Point mutations in a minibinder against a DUF5666 protein

The target is a DUF5666 domain-containing protein from Pseudomonadota, possibly a single domain of it.

Target sequence: MRRTGTVAAIAPEQGLAAIATIDRGFTIIELTSDWALTPGDSIAWEEGDALGFETYENLSKGTRDEVFVQEHDVDEGTMRIRLMP

Starting sequence of the 93-residue minibinder: SFSPPLRPLADEMSGVAKQIYGLLKEGRLADELVEEVKELKEEVAKIDSAPAKHVVAWAEGLIHYHDRYVAEPTPENQRRAVNAALHLREVTQ

The site on the target spans strand residues Gly15, Glu30, Phe53, Phe68, Val69 and Gln70, loop residues Leu31, Thr32, Leu51 and Gly52, and helical residues Glu13 and Gln14. The binder faces it with helices 3 and 4.

All structures and binding outcomes here are computed predictions, not measurements. Each variant is built on and compared with the template, meaning the best design so far.

1. Q: Binder Trp58, on helix 3, rests against target Phe68 and Gln70. Is the predicted effect of W58F on affinity positive, negative, or null? A: Strongly positive, and this variant becomes the template. Phe58 keeps both contacts and adds target Leu51, which binder Ala57 stops packing against. The smaller ring probably fits better between these target side chains.

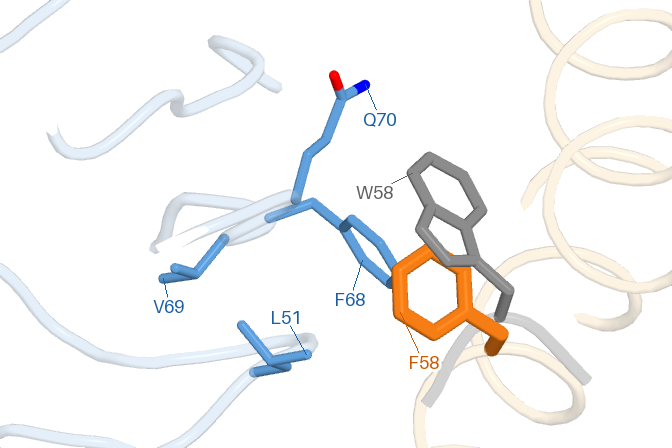
W58F is shown with the old side chain in gray, the new one in orange, and target Leu51, Phe68, Val69 and Gln70 in blue. These views use one predicted model apiece and draw its polar contacts as dashes; the text goes by what most predictions agree on, which may be fewer bonds.

2. Q: Binder His54, on helix 3, lies against target Leu51. Is the H54K variant expected to hold onto the target as well as before? A: Yes, about as well, and the template stays. Lys54 also meets Leu51, and binder Ala57 regains its contact there. Lysine's hydrocarbon stem may stand in for the histidine ring.

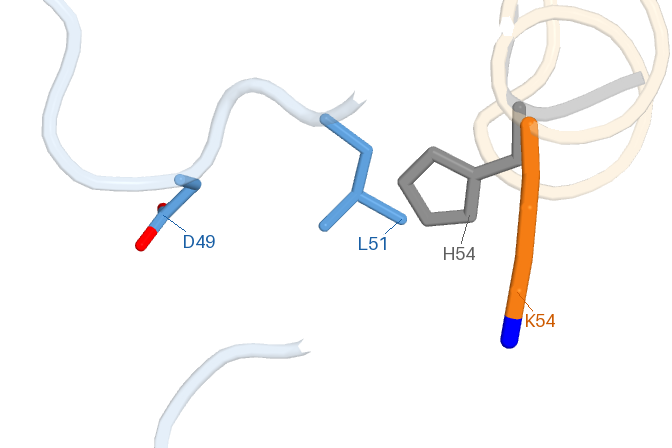
H54K is shown with target Asp49 and Leu51.

3. Q: Binder Phe58 touches target Leu51, Phe68 and Gln70. How would modelled binding shift if the binder took on F58M? A: It would likely weaken sharply, so Phe58 stays. Met58 keeps only Phe68, although binder His87 now reaches target Gln70. A flexible chain seems to cover this patch less well than a flat ring, even though both are hydrophobic.

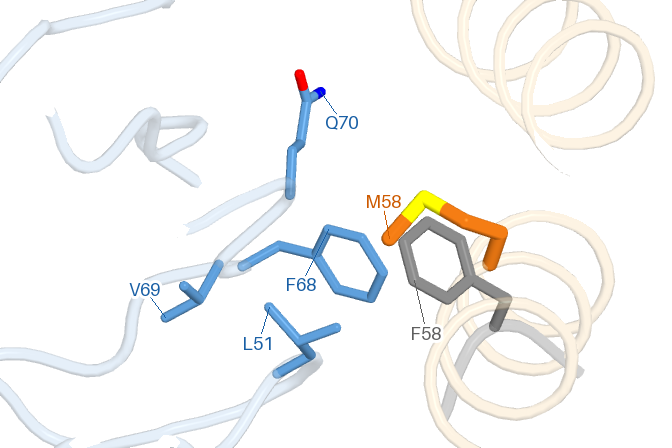
F58M is shown with target Leu51, Phe68, Val69 and Gln70.

4. Q: Binder Leu62, on helix 3, has no consistent contact with the target. Would swapping the template for the L62F variant improve predicted binding? A: No, it is a setback, and Leu62 stays. Phe62 also lacks a stable partner on the target, while binder Tyr65 gains a hydrogen bond to target Glu30. These contacts do not explain the loss.

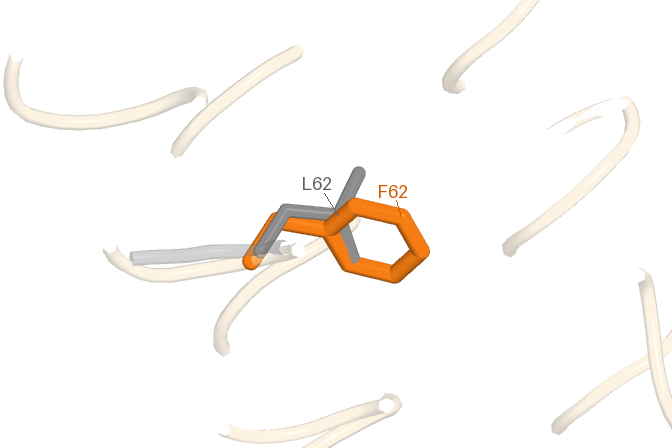
L62F is shown with no target residue near enough to draw.

5. Q: Binder Gly61, on helix 3, only grazes target Phe53 and Phe68. Could you tell me whether the G61M variant is predicted to bind more tightly or more loosely than the template? A: Far more loosely, so Gly61 stays. The variant cannot be placed on the target with confidence. Glycine has no side chain, which may let the helix approach the two target rings more closely than methionine allows.

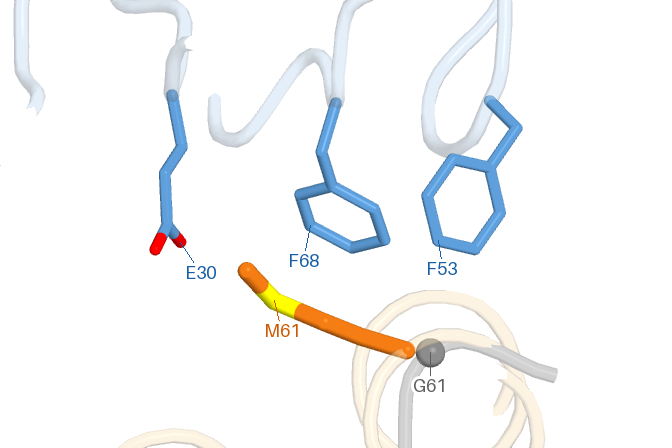
G61M is shown with target Glu30, Phe53 and Phe68.

6. Q: Binder Tyr65, on helix 3, leans on target Glu30. Quick check on Y65W: predicted gain, loss, or wash? A: Gain, and Y65W joins W58F in the template. Trp65 leans on the same glutamate, so no new partner accounts for the result. Its broader ring may simply cover more of that surface.

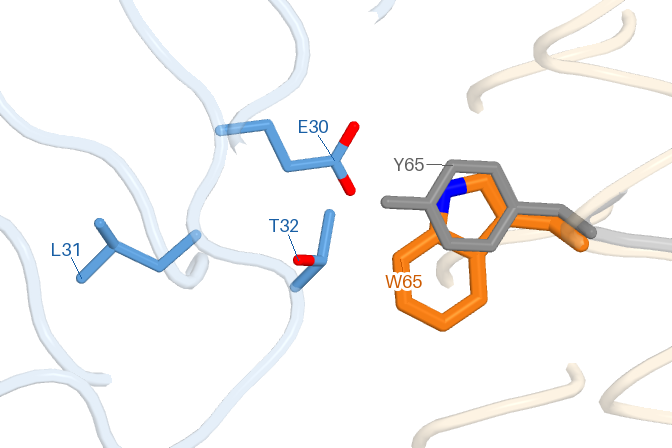
Y65W is shown with target Glu30, Leu31 and Thr32.

7. Q: Binder Arg80, on helix 4, lies against target Glu30, forms a salt bridge with it, and hydrogen-bonds to the backbone of target Leu31. Is the computed effect of R80M on affinity positive, negative, or null? A: Strongly negative, so Arg80 stays. No reliable bound arrangement emerges. Methionine has neither a positive charge nor a side-chain hydrogen-bond donor, so the mutation probably removes a polar anchor.

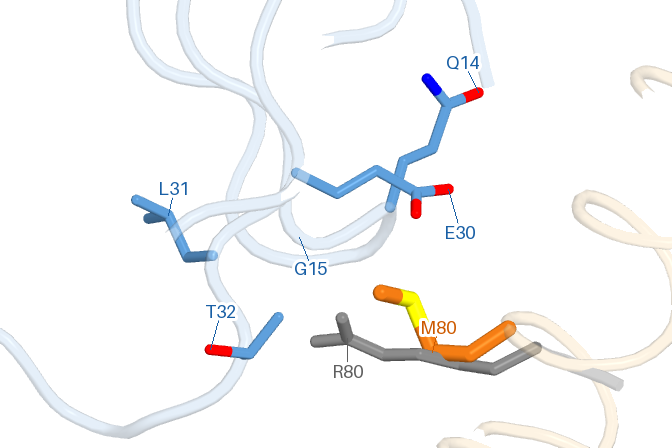
R80M is shown with target Gln14, Gly15, Glu30, Leu31 and Thr32.

8. Q: Binder Phe58 still contacts target Leu51, Phe68 and Gln70. With binder Trp65 now present, is the F58W variant predicted to hold on as well as the template? A: No, it holds on less well, and Phe58 stays. Trp58 keeps Phe68 and Gln70 but loses Leu51, which binder Ala57 picks up. This mirrors the first variant and suggests that phenylalanine's shape suits the patch in either background.

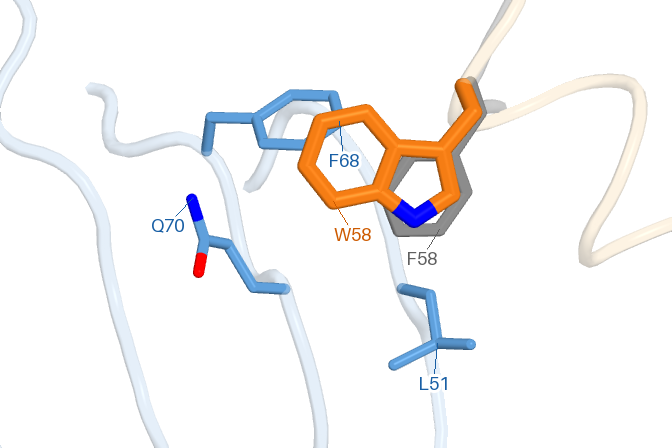
F58W is shown with target Leu51, Phe68 and Gln70.

9. Q: Binder His54 still sits against target Leu51. How would modelled binding shift if the current template took on H54K? A: It would probably not shift, and His54 stays. Lys54 preserves the Leu51 contact, which apparently does not require a ring.

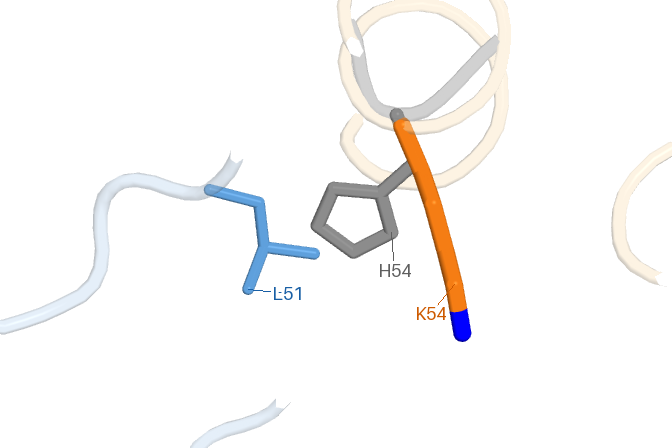
H54K is shown with target Leu51.

10. Q: Binder His64, on helix 3, meets target Phe53. Would swapping the template for the H64F variant improve predicted binding? A: Yes, it is an improvement, and H64F is carried forward. Phe64 retains Phe53 and also reaches target Thr32. A slightly larger, nonpolar ring is plausibly a better partner for the target's phenylalanine than polar histidine is.

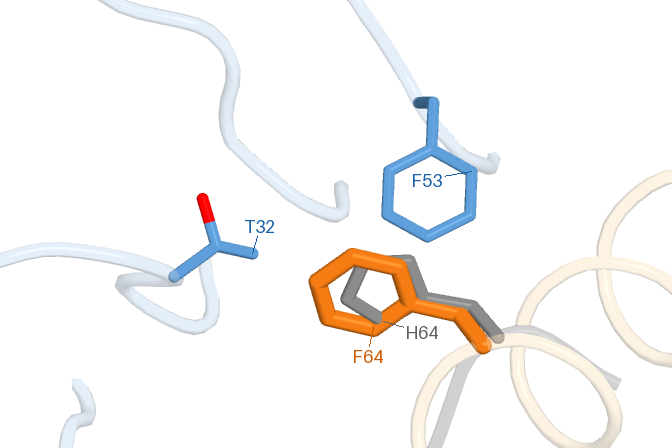
H64F is shown with target Thr32 and Phe53.

11. Q: Binder Arg80 pairs with target Glu30 and bonds to the target backbone at Leu31. Would you tell me whether the R80Y variant is expected to bind more tightly or more loosely than the template? A: Much more loosely, and the template is unchanged. How this variant sits on the target is uncertain. Tyrosine can donate a hydrogen bond, but its neutral, rigid ring probably cannot replace arginine's charged tip.

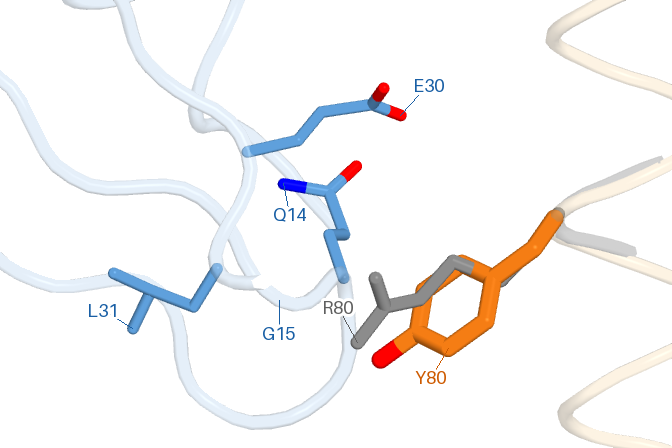
R80Y is shown with target Gln14, Gly15, Glu30 and Leu31.

12. Q: Binder Phe64 touches target Thr32 and Phe53. Quick check on F64I: predicted gain, loss, or wash? A: A large loss, so Phe64 stays. Ile64 keeps only Phe53. Binder Phe58 also loses target Leu51, binder Glu60 loses target Phe53, and binder Trp65 loses a hydrogen bond to target Glu30. The shorter, branched side chain may change how the whole helix is seated.

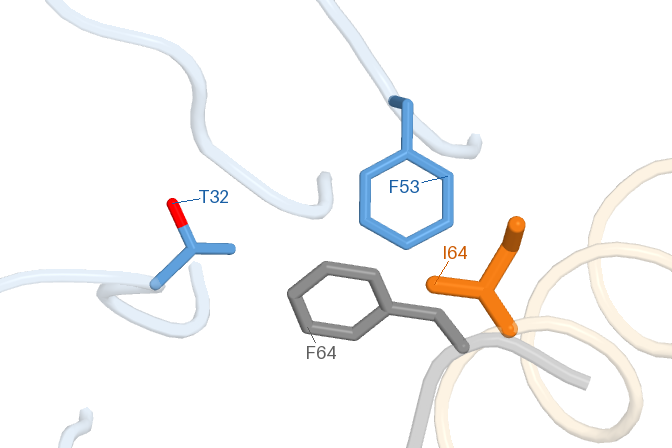
F64I is shown with target Thr32 and Phe53.

13. Q: Binder Arg80 still engages target Glu30 and Leu31. With binder Phe64 now in the template, is the predicted effect of R80M on affinity positive, negative, or null? A: Strongly negative again, and Arg80 stays. Met80 lies against Glu30, but the salt bridge and backbone hydrogen bond are gone. Packing alone appears insufficient here.

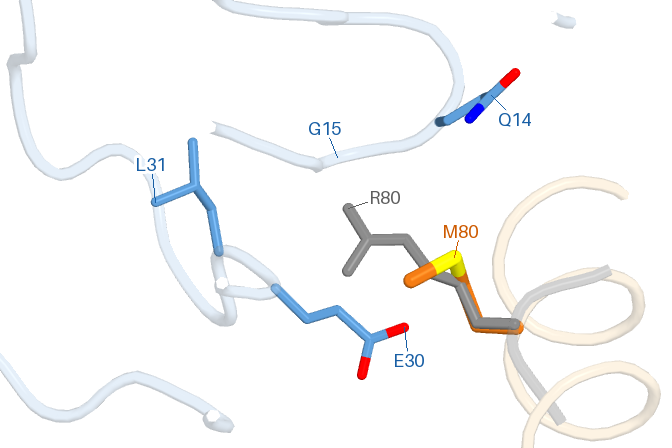
R80M is shown with target Gln14, Gly15, Glu30 and Leu31.

14. Q: Binder Gly61 makes only glancing contact with target Phe53 and Phe68. Is the G61Q variant expected to hold onto the target as well as before? A: No, it holds on far less well, so Gly61 stays. Gln61 hydrogen-bonds to target Glu30 and presses on Phe68, while binder Phe58 loses target Leu51. As with methionine, added bulk probably disturbs a close fit, outweighing the new contacts.

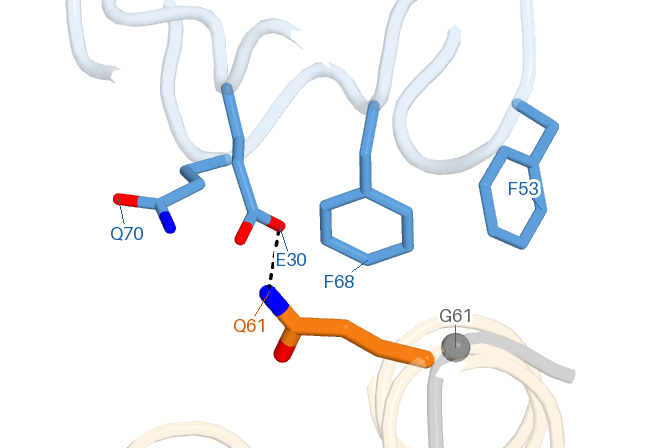
G61Q is shown with target Glu30, Phe53, Phe68 and Gln70.

15. Q: Binder Ala57, on helix 3, lightly brushes target Leu51, Gly52 and Phe68. How would computed binding shift if the binder took on A57Q? A: It would likely weaken greatly, so Ala57 stays. Gln57 rests against Leu51 and hydrogen-bonds to its backbone, but binder Glu60 loses target Phe53. The longer side chain may nudge helix 3 out of position.

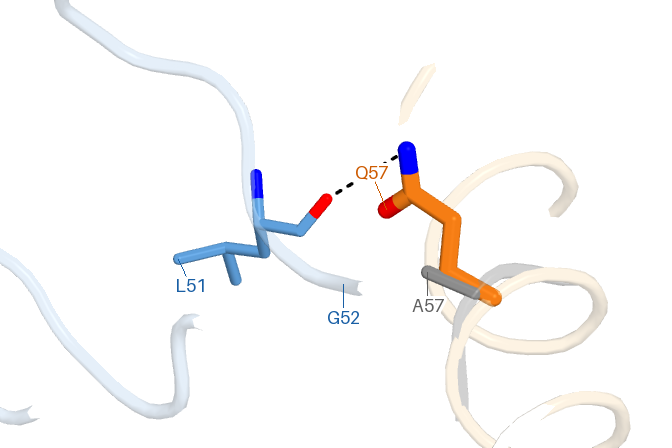
A57Q is shown with target Leu51 and Gly52.

16. Q: Binder Arg80 has its salt bridge to target Glu30 and its bond to the backbone of target Leu31. Would swapping the template for the R80H variant improve predicted binding? A: No, it is a major setback, and the template stands. His80 touches and hydrogen-bonds to Glu30, but loses both the salt bridge and the Leu31 bond. Histidine is shorter and mostly uncharged at neutral pH, which probably explains the loss.

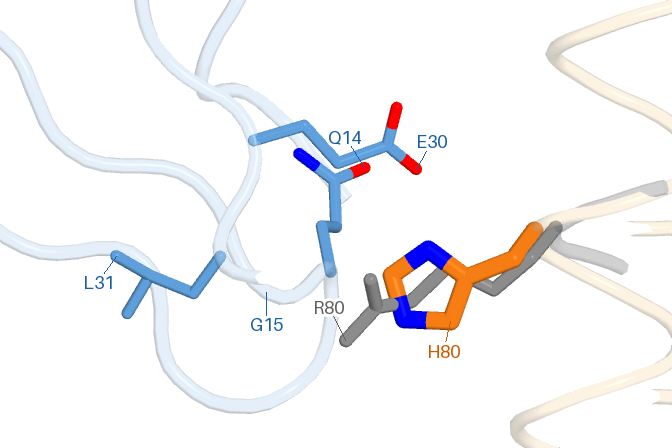
R80H is shown with target Gln14, Gly15, Glu30 and Leu31.

The best design in the series carries W58F, Y65W and H64F. It ranks far above the start, and its interface is predicted with confidence.

Final sequence: SFSPPLRPLADEMSGVAKQIYGLLKEGRLADELVEEVKELKEEVAKIDSAPAKHVVAFAEGLIFWHDRYVAEPTPENQRRAVNAALHLREVTQ

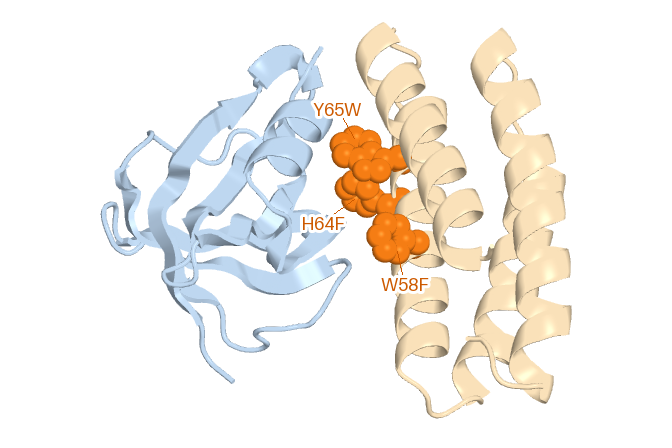
The final complex is shown with the target in pale blue, the binder in pale orange, and the side chains changed by W58F, H64F and Y65W as orange spheres.

Against this target, the predictions favor an aromatic face on binder helix 3 and a charged anchor on helix 4. On helix 3, Phe58 covers target Leu51, Phe68 and Gln70, Phe64 meets target Thr32 and Phe53, and Trp65 lies against target Glu30 and Thr32 while hydrogen-bonding to Glu30. On helix 4, Arg80 engages both the charge of target Glu30 and the backbone of target Leu31. Binder position 54 accepts histidine or lysine. Binder Glu60 touches target Phe53, and binder Arg68 and Arg79 bond to the target backbone at Thr32 and Glu13 respectively, but no variant tests these positions.

The predictions also favor keeping binder Ala57 and Gly61 small, even where a longer side chain would add a hydrogen bond. Elsewhere on the binder, they argue against tryptophan or methionine at 58, phenylalanine at 62, isoleucine at 64, and giving up Arg80 for methionine, tyrosine or histidine.